The target is the tRNA threonylcarbamoyladenosine biosynthesis protein TsaE, from unclassified Gammaproteobacteria.

Target sequence: MQLLQSKLIFLNSVEATETCAATLGSLISAPANIYLEGQLGAGKTTFVKGLLRGLGYEGLVKSPTYTLVELYPIADQLIVHADLYRIKDPHELEDMGFRDYFSEKTIYLIEWASNAEDWLPKPLLLCTLKMPATMKGRLLEIQTFSRLTKPLQDWFDLKS

Starting minibinder sequence: QIIPFSDLSDKTLDKIVERILKYMEENNLGKNPGAALIFGIYPREDEDEDEDEDEDGFKIVVIVPYVDKNGISHSQRFDSIEEADKWIKSQ

Structure prediction before any mutation:
Amino acid sequence: MQLLQSKLIFLNSVEATETCAATLGSLISAPANIYLEGQLGAGKTTFVKGLLRGLGYEGLVKSPTYTLVELYPIADQLIVHADLYRIKDPHELEDMGFRDYFSEKTIYLIEWASNAEDWLPKPLLLCTLKMPATMKGRLLEIQTFSRLTKPLQDWFDLKS
Amino acid sequence: QIIPFSDLSDKTLDKIVERILKYMEENNLGKNPGAALIFGIYPREDEDEDEDEDEDGFKIVVIVPYVDKNGISHSQRFDSIEEADKWIKSQ
């Protein structure tokens, strides 16, 4: 898959990160793979909380760093939130049946997907968070590798 | 051609952030930590060849998120700081 579009956003606060992610989450339809990249402390967990809220989840969001995967059934959809930070070998994912969750109603949210890059398919969206040198706010880059639905494309273009 | 912004140097990114932070300070927006402000950063169009110098080749817009009567999330784009501020204050 080839990169189609790229967008850069500055997020001035935790609230901006959550709000941006919630808007994005409200525009995503299953099936989808969303990859999150960025250094520790760059705001990936805050972004995931926003995404889940935008997808309709209102409960406690648990970190999958130690469990590897957390599952969020929302209506007739399944949200699979994975954190691959500790993965050394993609066979670990195969042994736990990571692909078995895939369906027409599944959205994967994968942190540290680069640790299993060759094993994972290309994402619909790759979201990269970076802390600027000032340490104030966050930079978010969103890259697309597929044609988007009209609502998501309109949001991406910021058109009425 | 689409160029990913992750290919931009840290120096270029820091200049962009500096412009945004200066805007926020000049408008007292950086003193409202509970406010959700999003800035869109786009490559500048070629039609602005006669612009002020020291521009880093990027257009910066203000994005104000909101939720409509049906609970649906939206974003409103403003190409001007003054227009965004006016709209926010009218809400």

All structures and binding outcomes here are computed predictions, not measurements.

What does the replacement F39L do? The binder's F39, in its first strand, lies against target F10 and shares a backbone hydrogen bond with it. Predicted binding is much weaker. Leucine keeps both interactions, so the aromatic ring itself probably matters. Binder Y42 also trades its contact with target L158 for a hydrogen bond to target K7.

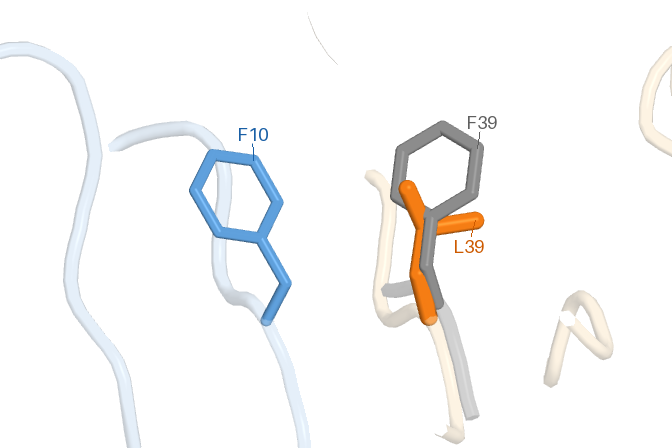
The binder's F39L beside target F10, with the old side chain gray, the new one orange and target residues blue. Only one of the repeated predictions is pictured each time, with dashes for its possible hydrogen bonds; a bond that most other predictions lack is treated as absent in the text.

How does Y42M fare? Binder Y42, further along that strand, rests on target L158. The replacement is expected to reduce affinity. Methionine finds no lasting partner, although binder F5 gains contact with target L139. A flexible chain may cover L158 less reliably than a broad ring.

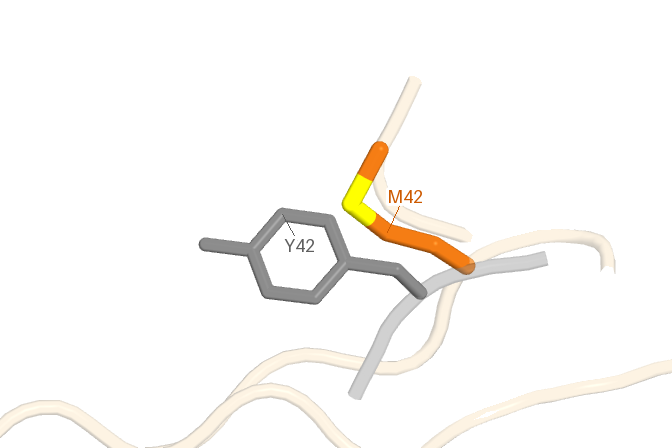
Y42M, with the old binder overlaid on the new pose and no target residue near enough to draw.

What about Y42L, at the same position beside target L158? Predicted binding is reduced. Leucine holds no consistent contact, the binder repositions, and its L37 loses hydrogen bonds to target N12. Together with methionine, this suggests that being hydrophobic is not enough here without tyrosine's shape or reach.

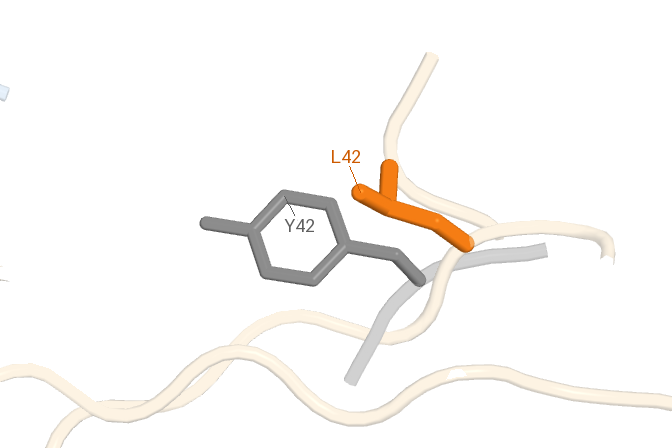
Y42L, with the old binder superimposed on the new pose and no target residue within drawing range.

What happens with S73K? Binder S73, in the third strand, only grazes target T23. Predicted binding is far weaker. Lysine makes no stable contact, and the binder settles differently, with its V17, L21 and M24 leaving target F10, K136 and N12, respectively. Those losses may account for the result, but the contacts do not show why lysine causes them.

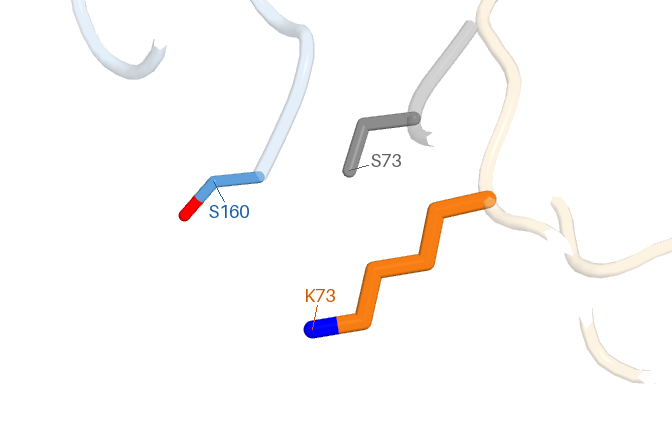
S73K and target S160, with the old binder overlaid on the new pose.

How does the design respond to A36L? Binder A36 sits in a loop against E15 and A16 of a target helix. Predicted binding is essentially unchanged. Leucine keeps these neighbors and reaches target T19, while binder I3 and Y42 gain hydrogen bonds to target S6 and K7. There seems to be room for a larger side chain, but the added contacts bring no clear benefit, and the starting design stays.

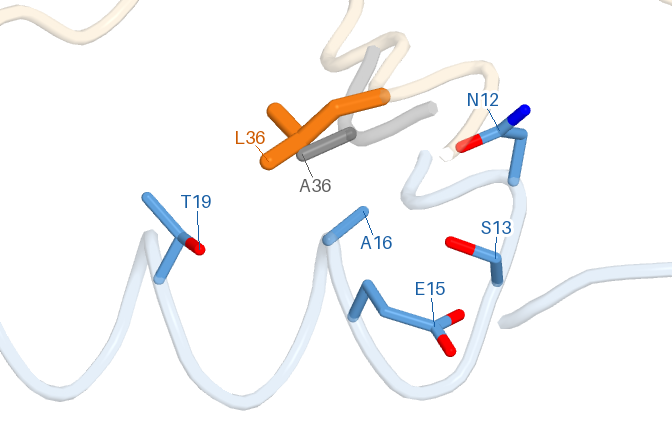
A36L among target N12, S13, E15, A16 and T19.

What follows from I38V? Binder I38, in the first strand, nestles against target L11 and C20. This round is expected to reduce affinity sharply. The binder moves, valine meets target K7 and L158 instead, and binder L13 and V17 lose target L139 and F10. Isoleucine's extra carbon may help seat the strand against its original hydrophobic partners.

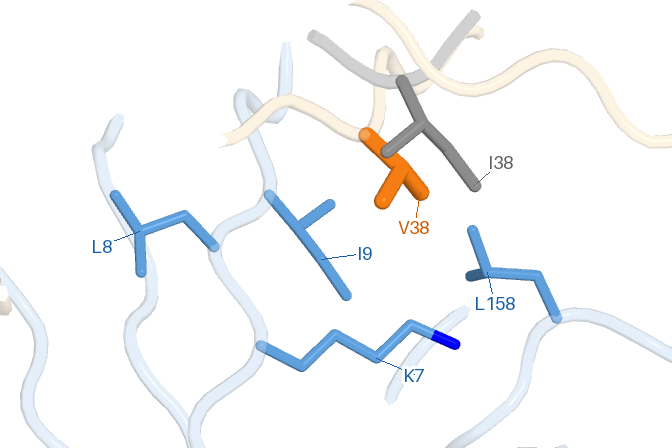
I38V with target K7, L8, I9 and L158, the old binder overlaid on the new pose.

What is the effect of F39Y, which adds a hydroxyl to the binder ring lying on target F10? Predicted binding is weaker. Tyrosine retains the F10 interactions and also touches target N12, but binder L37 loses its backbone-to-backbone hydrogen bond with N12. The drop is smaller than with leucine, suggesting that the ring helps while the hydroxyl disturbs the neighboring backbone pairing.

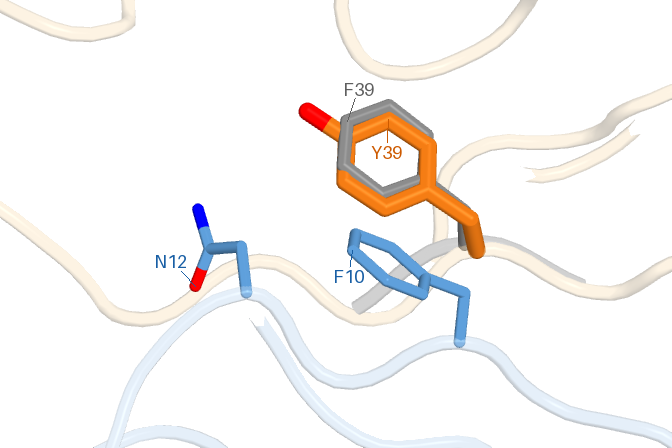
F39Y beside target F10 and N12.

Where does A36I lead, at the binder alanine touching target E15 and A16? Predicted binding is improved, and A36I is carried forward in the best design so far. Isoleucine keeps the same partners, while binder Y42 gains a hydrogen bond to target K7 and contact with target K159. That hydrogen bond also appears with A36L, so it is unlikely to be the whole explanation. Branching close to the backbone may steady the loop or fit the helix better than either alanine or leucine.

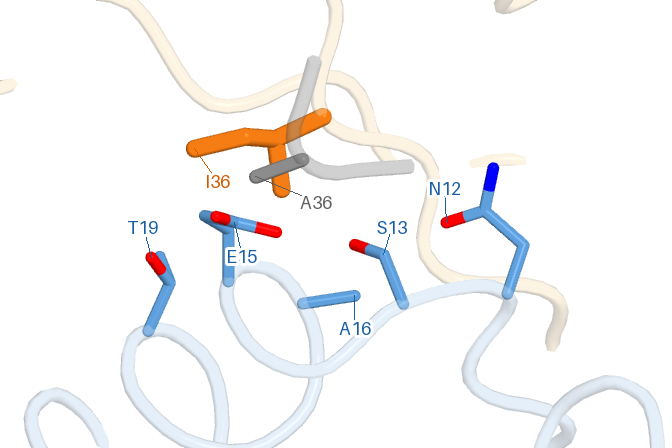
A36I among target N12, S13, E15, A16 and T19.

What does I2Q do near the binder's N-terminus? In the best design so far, I2 leans on target Q5 and S6. Predicted binding is reduced. Glutamine forms a hydrogen bond with S6, which apparently does not repay the lost nonpolar packing. Elsewhere, binder Y42 leaves target K159, and binder R77 loses a hydrogen bond to the backbone of target L158.

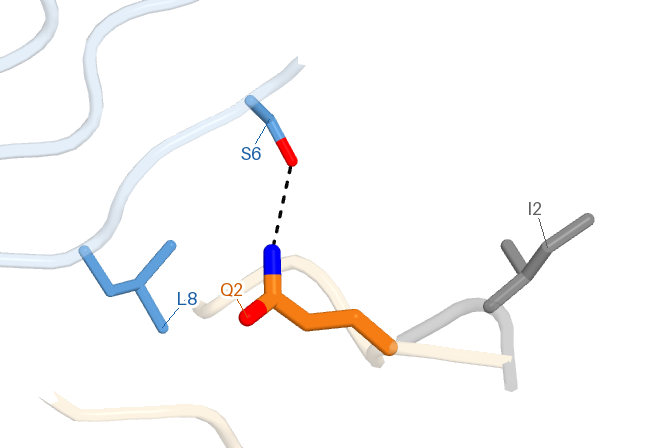
I2Q with target S6 and L8, the old binder superimposed on the new pose.

How does D10Q turn out? Binder D10, in the first helix, forms a salt bridge with target K130. Predicted binding stays about the same, and the replacement is not kept. Glutamine merely brushes target K130, M131 and P132. The charge pair seems to contribute little, perhaps because water competes for both partners.

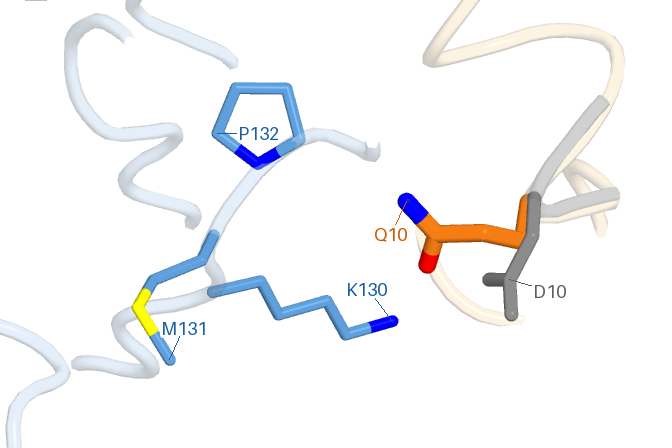
D10Q near target K130, M131 and P132.

What comes of V17L? Binder V17, in the same helix, fits among target F10, P132 and L139. The replacement is expected to reduce affinity. Leucine keeps these contacts and adds target M135, but several others go: the salt bridge from binder D10 to target K130, the hydrogen bond from binder D14 to the backbone of target A133, and binder L21's contact with F10. The larger side chain probably nudges the helix out of its close fit.

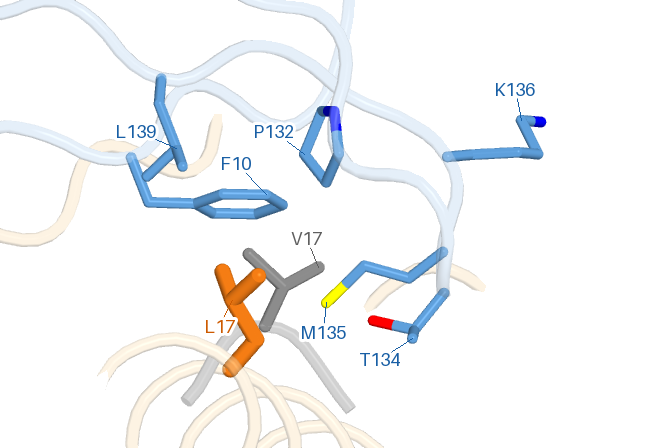
V17L among target F10, P132, T134, M135, K136 and L139.

How does I41V compare with the best design so far? Binder I41, in the first strand, meets target L8 through both packing and a backbone hydrogen bond. Predicted binding is much weaker. Valine preserves both interactions, and although binder Y42 loses target K159, the contacts do not explain so large a drop. The shorter side chain may leave a gap.

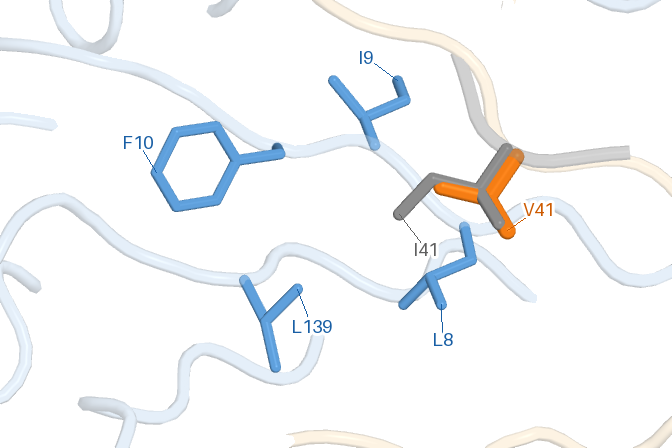
I41V with target L8, I9, F10 and L139.

What if the replacement is F39E, putting an acid where the binder's ring meets target F10? Predicted binding is greatly reduced. The complex can no longer be modelled with confidence, so no new contacts can be trusted. Burying a charge against a nonpolar ring is likely to be costly, and phenylalanine outperforms leucine, tyrosine and glutamate alike.

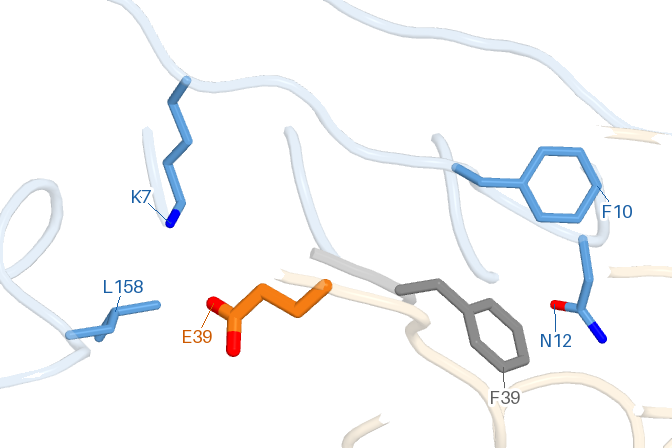
F39E, overlaid on the earlier design's pose, with target K7, F10, N12 and L158.

What does P4T bring? Binder P4, in the N-terminal loop, has only glancing contact with target S6 and E141. This round is expected to enhance affinity, and P4T joins A36I in the best design so far. Threonine itself only skims target L3, S6, L8, E141 and Q143, but neighboring binder F5 gains target L139, while binder Y42 loses target K159. Removing proline's constraint may let the loop settle better. The F5 contact also occurs in variants predicted to bind more weakly, so it cannot take the credit alone.

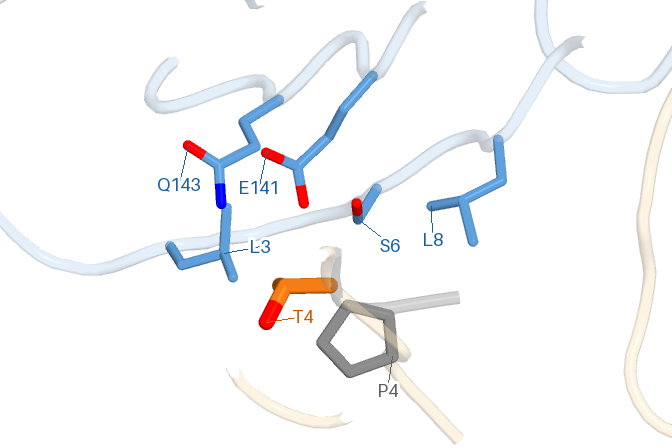
P4T near target L3, S6, L8, E141 and Q143.

What happens when I38P replaces the binder isoleucine against target L11 and C20? Predicted binding is far weaker. Proline retains L11 but loses C20, and its constrained backbone generally suits a strand poorly. Both valine and proline give up C20, suggesting that this site needs isoleucine's reach.

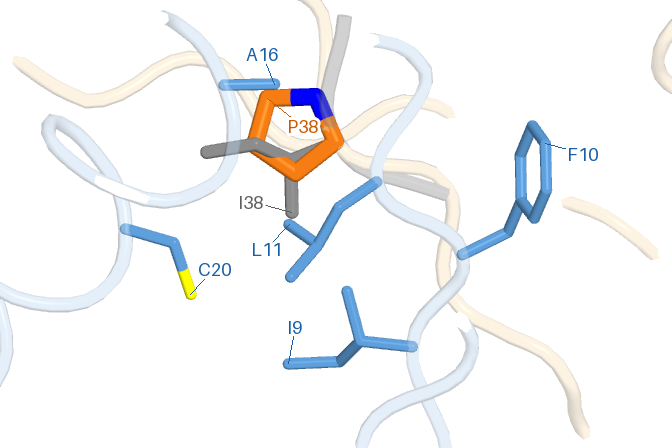
I38P among target I9, F10, L11, A16 and C20.

How does G30D fare? Binder G30 lies in a loop and has no persistent contact with the target. Predicted binding is reduced. Aspartate finds no partner either, while binder R77 loses its hydrogen bond to target L158 and binder Y42 regains target K159. The contacts give no clear reason, though the loop may rely on glycine's backbone freedom.

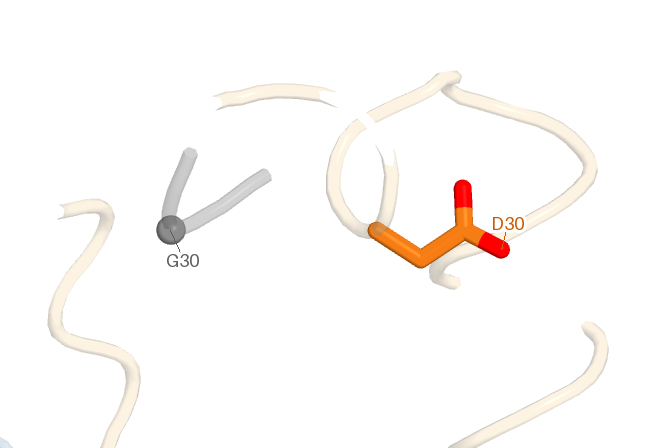
G30D, with the old binder overlaid on the new pose and no target residue close enough to show.

What does I41V do now that P4T is present? Binder I41 still lies against target L8 and pairs with its backbone. Predicted binding is again weaker, though by less than before. Valine keeps the L8 interactions and binder A35 gains hydrogen bonds to target N12 and S13, but binder L21 leaves target F10, and binder Y42 and R77 leave target L158. In both backgrounds, isoleucine's fuller shape seems the better fit.

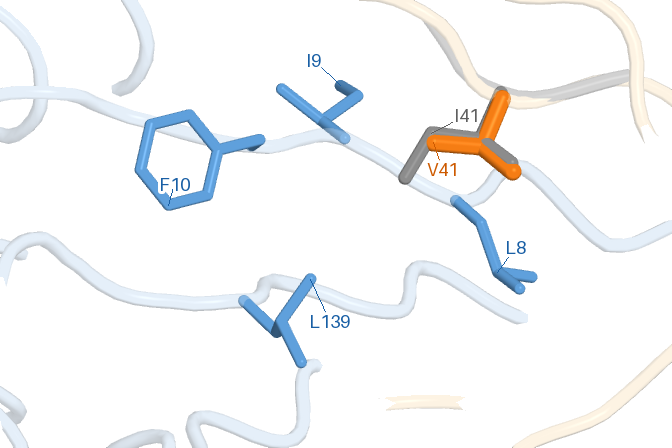
I41V in the design carrying P4T, with target L8, I9, F10 and L139.

Which design comes out best overall? It carries A36I and P4T. Its predicted binding is much stronger than that of the starting design, and its interface is modelled with confidence.

Final sequence: QIITFSDLSDKTLDKIVERILKYMEENNLGKNPGAILIFGIYPREDEDEDEDEDEDGFKIVVIVPYVDKNGISHSQRFDSIEEADKWIKSQ

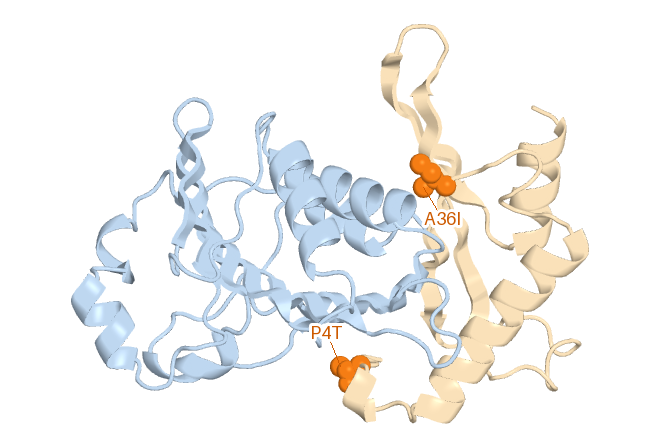
The whole final complex, with the target pale blue, the binder pale orange and the side chains that differ from the start as orange spheres.

What, then, does this target want from a binder? The predictions favor a strand that pairs with the backbone of target L8 and F10 and carries closely fitted side chains: isoleucine at binder position 38 against target L11 and C20, phenylalanine at 39 against F10, isoleucine at 41 against L8, and tyrosine at 42 by target K7 and L158. In the binder's helix, they favor compact valine at 17, among target F10, P132 and L139, while the charge at 10 appears optional.

In the binder's loops, the predictions favor isoleucine at 36 against target E15 and A16, isoleucine over glutamine at 2, and threonine over proline at 4, beside the F5 that lies across target L8, L139 and E141. They argue against shortening the strand's isoleucines, putting proline at 38, replacing the ring at 39 or 42 with a non-aromatic side chain, adding a hydroxyl or charge at 39, or enlarging position 17. Even at binder positions 30 and 73, which have little direct contact with the target, they favor the original small residues over the charged ones tried.